# Substitutions in a minibinder against a mycobacterial secreted protein

The target is a secreted protein from Mycobacteriaceae.

Target sequence: MAITRAMAAAIAVTSTAIGLASPASADDQLDGDFNLVTDGPPTIWTVTTQCNAERTCGGTVATSRGWVGAISRVAGGPWTVERRGASTGWTCPDGSTGPADLLYSFDPVTLAGTVSAMSKPGVCNDPNPQQGQQPISLQPAAPSAPPKFLDGLIP

Starting minibinder sequence: SLSVREVLKLMGKIVFMLANKPKNLDEMIKEFIEEFKKKGLNNEEIRETLERMRKFLRENFDFKGFGGKFTEKDFDELFEKAFKILDKQ

This is the structural model for those sequences.
């Protein structure tokens, strides 16, 4: 991922809901298999979320790259996913990669968005962290077999 | 028994509970356990599934990546409470 500038995104703290069975929460959820569309090959994101009556939502993303993270959204805001220290999160000018912190952000209607990256110190032989971002999107995918690393969840 | 996708959906509910820190957490945990029972699991199977989910999440989840909204302590307390509730069933 070649990145030249980062966009900061704030993650809002969620509030308590009075009830769990709200009709509004079904329309706000993000569930299913998605292709994460980038400049490179697609990654499959399997997403499961819940929403409260105040339309604050949260859940998990499990990916074909072999990791699990949290995904969240407050009402009116984007879906966000943070990754700390993604081992190939930053691509150097010579094509090598190194670790970076990543922030994914998606519009709740279009599912278009950005991934912002901050490289760890020392990546690309630069003692200073570098920042950048690129456009991404989630596109619905046909259901696929869950990634193999998830086999540890079942007997 | 539960499929991987069913367990992922239940994991999503756990993360939601951790992120929202609801005042009625005990009641939500009881409802969560009832979802396992609705899927046909007995108490031993529920405990085994919860233990696998706890282990999996502790090994694979980036607790710092969610903006610090919940900690490893919050995670441990949720599962300890769930085990206590299950043992009273």
């Amino acid at each position: 991922m070649a990145i030249t500038r980062a966009m900061a995104a704030a993650i809002a703290v969620t509030s308590t809901a009075i009830g769990l069975a709200s009709p509004a929460s079904a329309d706000d959820q993000l569930d299913g298999d998605f292709n994460l569309v980038t400049d490179g090959p697609p990654t499959i994101w399997t997403v499961t979320t819940q929403c409260n009556a105040e339309r604050t939502c949260g859940g998990t993303v499990a990916t074909s790259r072999g990791w699990v993270g949290a995904i969240s959204r407050v009402a009116g805001g984007p879906w966000t996913v943070e990754r700390r220290g993604a081992s190939t999160g930053w691509t150097c000018p010579d094509g090598s990669t190194g670790p970076a912190d990543l922030l994914y952000s998606f519009d709740p209607v279009t599912l278009a968005g950005t991934v912002s990256a901050m490289s760890k110190p020392g990546v690309c032989n630069d003692p200073n962290p570098q920042q950048g971002q690129q456009p991404i999107s989630l596109q619905p995918a046909a259901p696929s077999a869950p990634p193999k690393f998830l086999d540890g969840l079942i007997p | 028994s539960l499929s991987v996708r069913e367990v992922l959906k239940l994991m999503g509910k756990i993360v939601f509970m951790l992120a929202n820190k609801p005042k009625n957490l005990d009641e939500m945990i009881k409802e969560f356990i009832e979802e396992f029972k609705k899927k046909g699991l007995n108490n031993e199977e529920i405990r085994e599934t919860l233990e696998r989910m706890r282990k999996f999440l502790r090994e694979n989840f980036d607790f710092k990546g969610f903006g610090g909204k919940f900690t490893e302590k919050d995670f441990d307390e949720l599962f300890e409470k769930a085990f206590k509730i299950l043992d009273k069933q």

All structures and binding outcomes here come from predictions of the interface, and none has been measured.

Trial 1. The substitution is V to W at position 7, in the binder's helix 1, where the valine rests against target L153. The predicted effect is negative, and the starting design remains the parent. Tryptophan still reaches L153, but binder L8 loses its own contact there and its backbone hydrogen bond to target T48. The bulky ring probably crowds its neighbour.

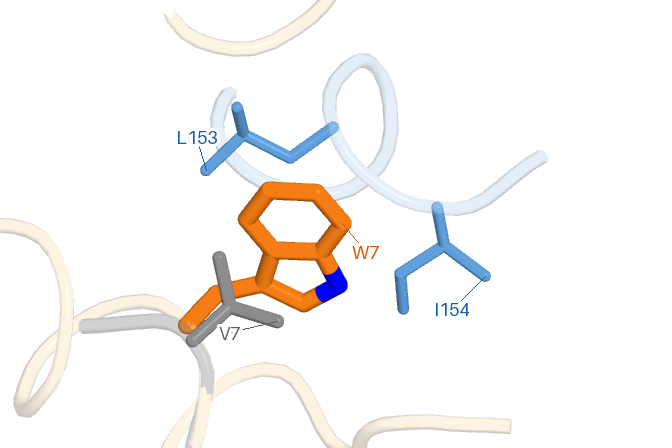
V to W at position 7 beside target L153 and I154, with the old side chain gray, the new one orange and target residues blue. These views use one predicted model apiece and draw its polar contacts as dashes; the description keeps to bonds found in a majority of the models.

Trial 2. Next door, L to S at position 8 replaces a leucine that lies against target L150 and L153 and makes a backbone hydrogen bond to T48. The predicted loss is large, so leucine stays. The variant cannot be placed reliably on the target, leaving no new contacts to read. Presumably serine is too short and polar to cover those target leucines.

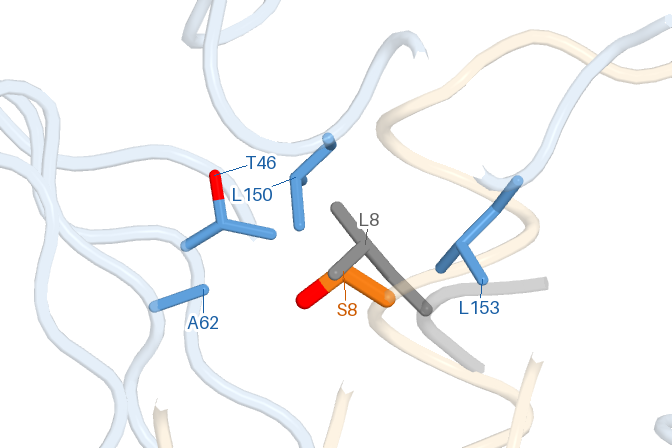
L to S at position 8, with target T46, A62, L150 and L153.

Trial 3. Near the start of helix 1, V to I at position 4 lengthens a side chain that touches target P146, L150 and I154. The modelled interface improves, and this variant becomes the parent. Isoleucine keeps those partners and adds L153, while binder M11 picks up target T60. The extra carbon seems to fill this hydrophobic patch more completely.

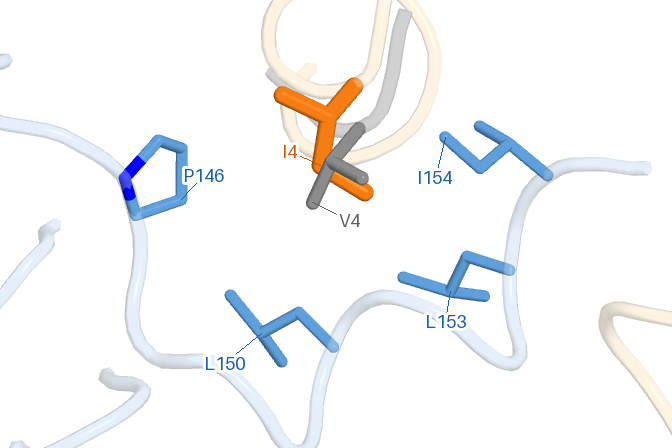
V to I at position 4, among target P146, L150, L153 and I154.

Trial 4. In the loop after helix 3, F to H at position 61 changes a ring that lies along target strand residues V68, G69 and A70. This is predicted to be deleterious and is not kept. Histidine finds no lasting partner, and binder I4 lets go of target L153. A smaller, more polar ring is likely a poor match for this nonpolar stretch.

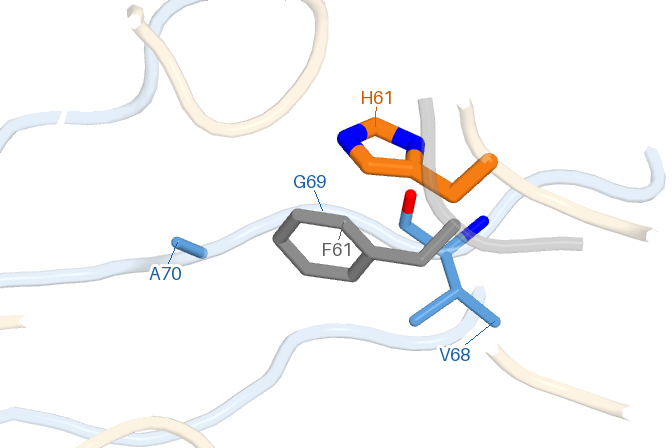
F to H at position 61, beside target V68, G69 and A70.

Trial 5. Back in helix 1, R to I at position 5 replaces an arginine that forms a salt bridge with target D33 and a hydrogen bond to the S144 backbone. Predicted binding is much weaker, and the parent stands. Isoleucine makes no stable contact, and binder I4, M11 and V15 come away from target L153, T60 and A70, respectively. The arginine's polar links may help seat the whole helix.

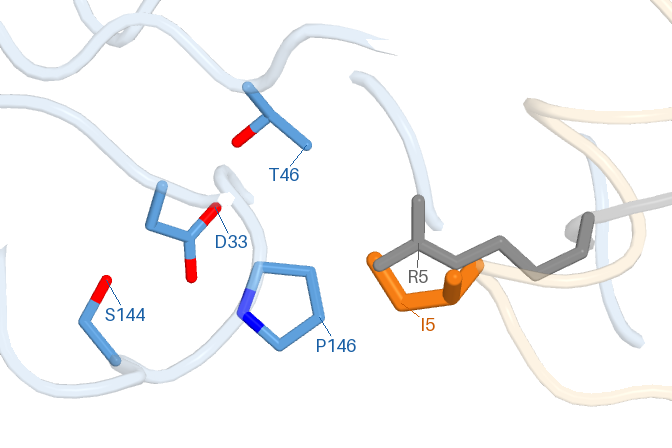
R to I at position 5, with target D33, T46, S144 and P146.

Trial 6. R to Y at position 5 puts an aromatic residue in place of the same arginine, the partner of target D33 and S144. The result is a predicted loss, though smaller than with isoleucine, and arginine is retained. Tyrosine hydrogen bonds to D33 but has no link to S144. Its neutral hydroxyl appears to be only a partial substitute for a positive charge facing the aspartate.

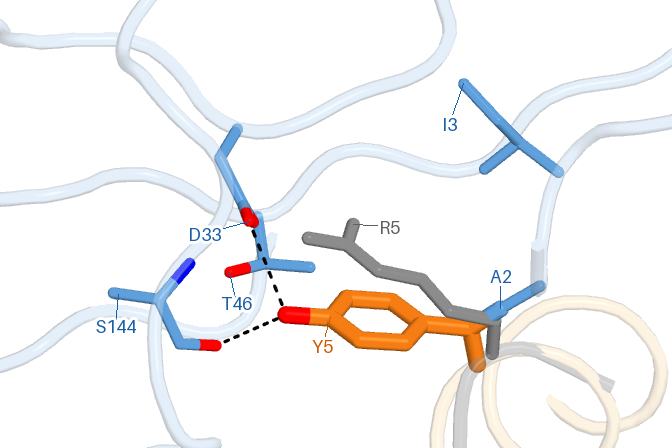
R to Y at position 5, with the old binder overlaid on the new pose near target D33, T46 and S144.

Trial 7. L to Q at position 8 exchanges the helix 1 leucine, which in this parent leans on target L150. The modelled interface deteriorates, and the substitution is dropped. Glutamine still touches L150 and makes a backbone hydrogen bond to target T48, but binder I4, M11 and V15 all shed contacts. Its length may explain why it costs less than serine, while its amide still suits the hydrophobic surroundings poorly.

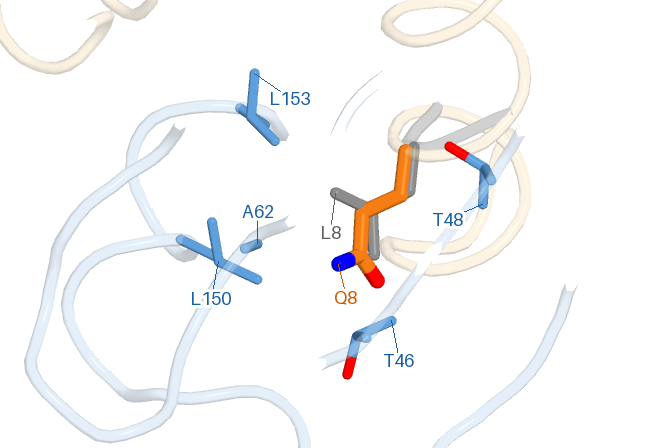
L to Q at position 8, with target T46, T48, L150 and L153.

Trial 8. At the end of helix 3, N to R at position 60 replaces an asparagine in contact with target F149. The predicted gain is large, and this is the new parent. R60 lies against target V68, and their backbones share a hydrogen bond. Elsewhere, binder R52 bonds to the backbone of target L153 and binder L8 meets target T46, although binder F56 leaves target F149. No salt bridge appears, so the benefit plausibly comes from a long side chain settling the backbone against the target strand.

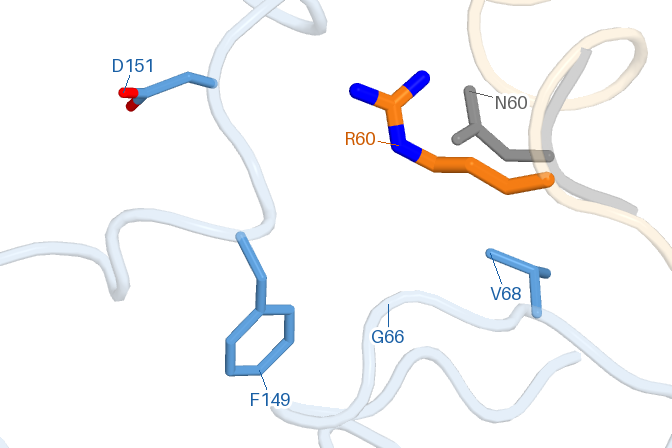
N to R at position 60, with target G66, V68, F149 and D151.

Trial 9. K to Q at position 13 alters a helix 1 lysine that sits against target Q50 and makes a backbone hydrogen bond to it. The predicted effect is negative, so lysine stays. Glutamine only grazes Q50, and binder L8 and K9 lose hydrogen bonds to target T48 and T49. The lysine's longer stem may help hold the helix along this strand.

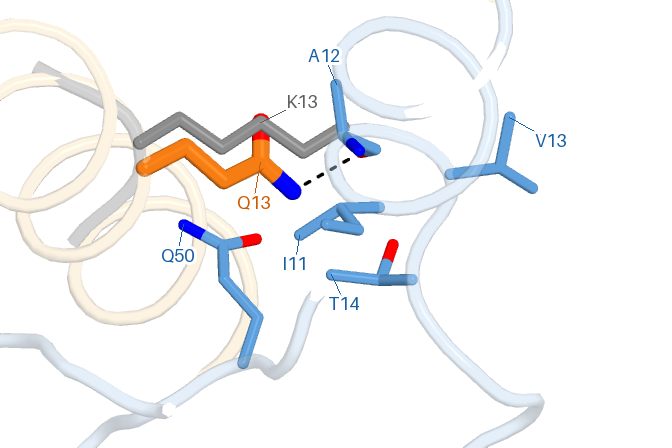
K to Q at position 13, with the old binder overlaid on the new pose near target Q50 and I11 to T14.

Trial 10. A turn further along, F to L at position 16 replaces a ring that covers target Q50, C57 and G58. This is predicted to be neutral, and the parent is unchanged. Leucine touches only G58 and the binder shifts, with its K9 giving up a salt bridge to target D31 and engaging Q50. The new contacts may roughly offset those lost.

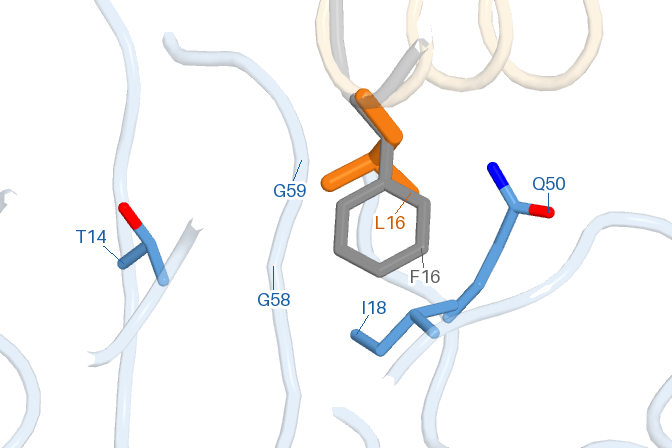
F to L at position 16, with the old binder overlaid on the new pose near target Q50, G58 and G59.

Trial 11. I to P at position 4 changes the helix 1 isoleucine nestled among target P146, L150, L153 and I154. Predicted binding is weaker, and isoleucine is kept. Proline holds all of these except P146, while binder K9 loses its links to target D31 and T49. Shorter reach is a likely cause, as with valine, and proline's constrained backbone may also disturb the helix.

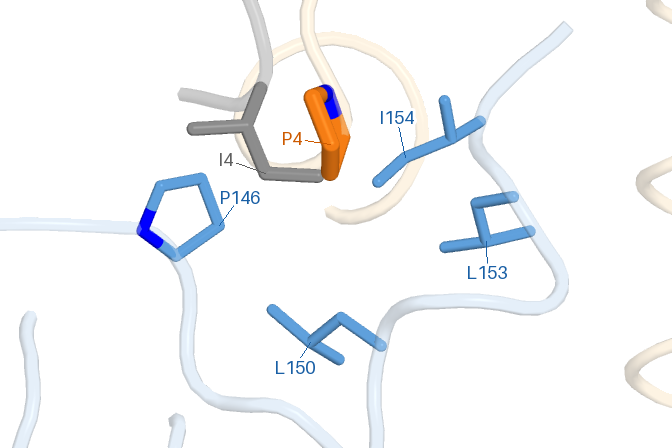
I to P at position 4, among target P146, L150, L153 and I154.

Trial 12. In the loop beyond helix 3, F to V at position 66 replaces a phenylalanine that touches target A70. The substitution is predicted to be beneficial and is carried forward in the parent. Valine makes only glancing contact with A70, and nothing is gained elsewhere. The contacts do not explain this result.

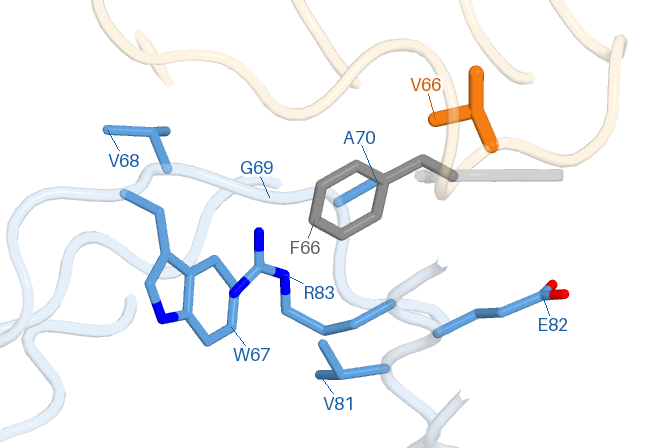
F to V at position 66, with target W67 to A70 and V81 to R83.

Trial 13. In the same loop, F to Y at position 61 adds a hydroxyl to the ring lying over target V68, G69 and A70. The modelled interface deteriorates sharply, and phenylalanine remains. Tyrosine keeps V68 and G69 but loses A70, and binder M11, G12 and F16 lose contacts too. Taken with histidine, this suggests a snug site with little tolerance for polar groups on the ring.

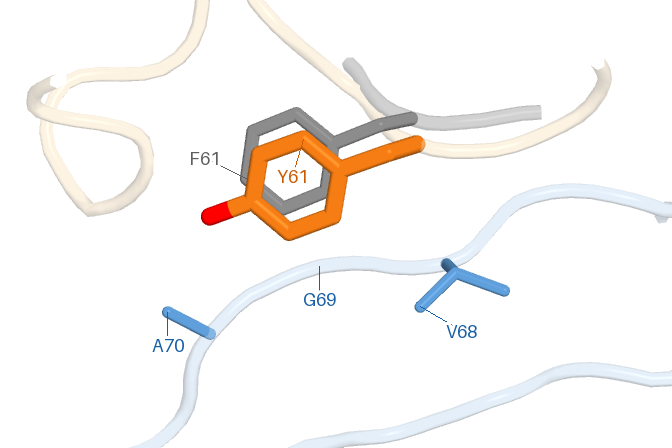
F to Y at position 61, beside target V68, G69 and A70.

Trial 14. F to M at position 36 falls in helix 2, where the phenylalanine has no persistent contact with the target. Predicted binding is essentially unchanged, and the parent stays. Methionine does not engage the target either, though binder F16 gains target C51 and binder R52 loses its hydrogen bond to target L153. Another sizeable hydrophobic residue probably serves the fold about as well.

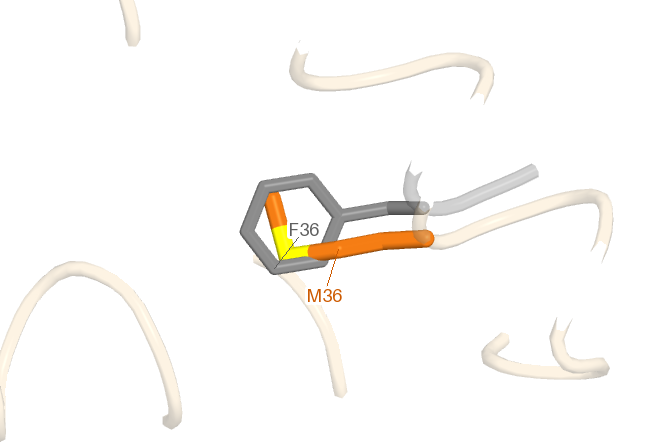
F to M at position 36, with no target residue near enough to draw.

Trial 15. Also in helix 2, F to L at position 32 changes another ring without a regular partner on the target. The predicted effect is neutral, and the substitution is not adopted. Leucine likewise stays out of the interface, and the other contacts hold, as one might expect for a conservative change away from the binding surface.

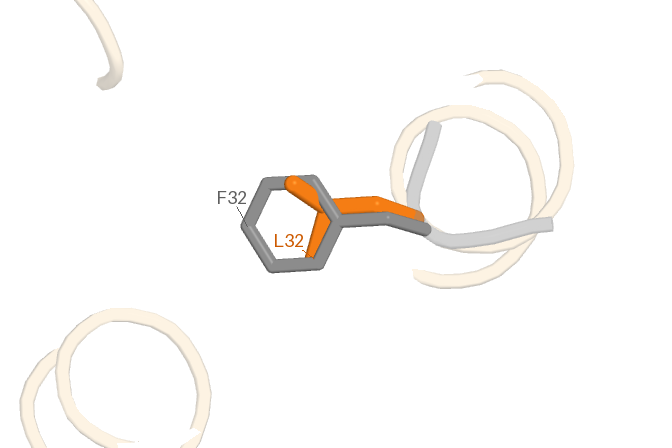
F to L at position 32, with no target residue close enough to show.

Trial 16. R to K at position 60 swaps the helix 3 arginine that rests on target V68 and pairs with its backbone. There is no clear predicted gain or loss, so arginine stays. Lysine reproduces both interactions, although binder K9 and R52 lose polar links and R52 instead leans on target G152 and L153. Either long, basic side chain seems able to support the backbone pairing.

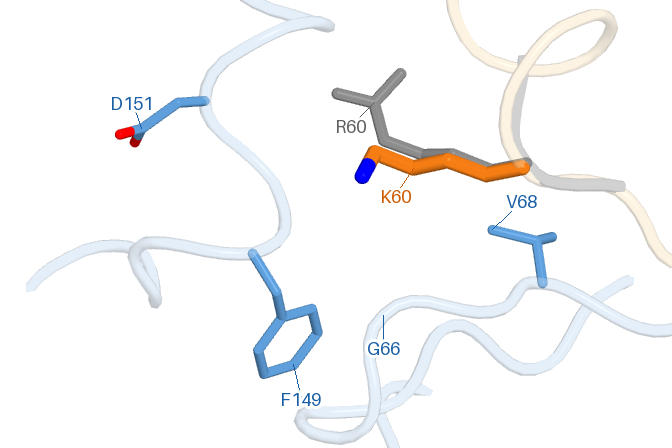
R to K at position 60, with target G66, V68, F149 and D151.

Trial 17. In the middle of helix 1, M to F at position 11 replaces a methionine that spans target T60 and L153. This is predicted to be strongly deleterious, and the parent is retained. Phenylalanine meets target V68 instead and the binder shifts, breaking the backbone hydrogen bond from its G12 to target Q50 and lifting its V15 off target G59 and A70. A rigid ring probably cannot fit where the flexible methionine does.

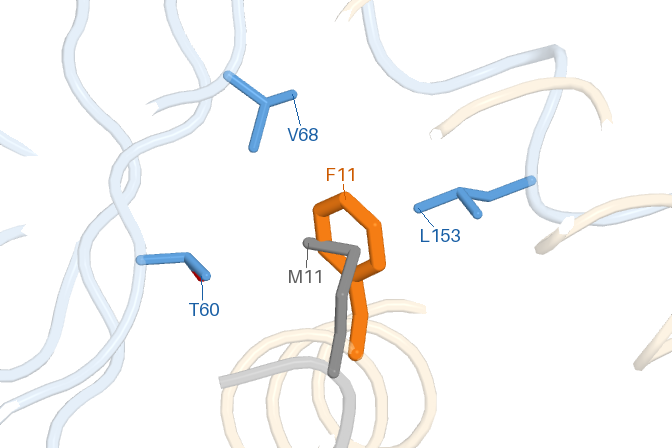
M to F at position 11, with target T60, V68 and L153.

The best design overall is the one from trial 12, a large predicted gain over the start. It combines V to I at position 4, N to R at position 60 and F to V at position 66.

Final sequence: SLSIREVLKLMGKIVFMLANKPKNLDEMIKEFIEEFKKKGLNNEEIRETLERMRKFLRERFDFKGVGGKFTEKDFDELFEKAFKILDKQ

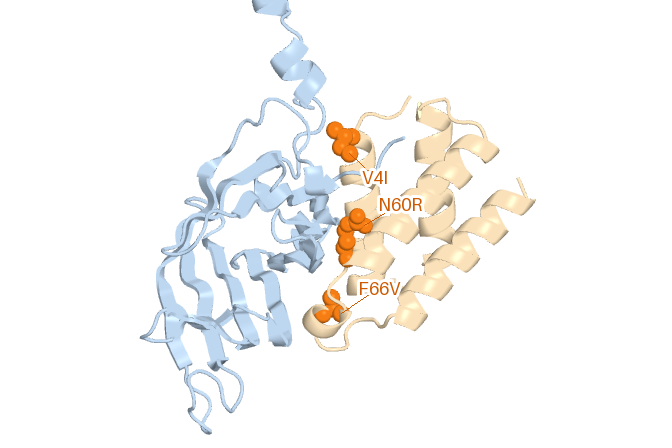
The whole final complex, with the target pale blue, the binder pale orange and side chains that differ from the start as orange spheres.

The predictions favor a binder whose first helix covers target L150, L153 and I154 with well-fitted, non-aromatic hydrophobic side chains: isoleucine at position 4, valine at 7, leucine at 8 and methionine at 11. Alongside them, they favor arginine at 5 to pair with target D33 and lysine at 13 to lie against target Q50. On the target strand from V68 to A70, the preference is for arginine or lysine at binder position 60, with its backbone bonded to V68, followed by phenylalanine at 61. Valine is preferred to phenylalanine at 66 for reasons that remain unclear, while positions 16, 32 and 36 tolerate the hydrophobic replacements tried.

The changes to avoid, on these predictions, are bulky rings at binder positions 7 and 11, polar side chains at 8 and 61, proline at 4, and uncharged replacements like those tried at 5 and 13.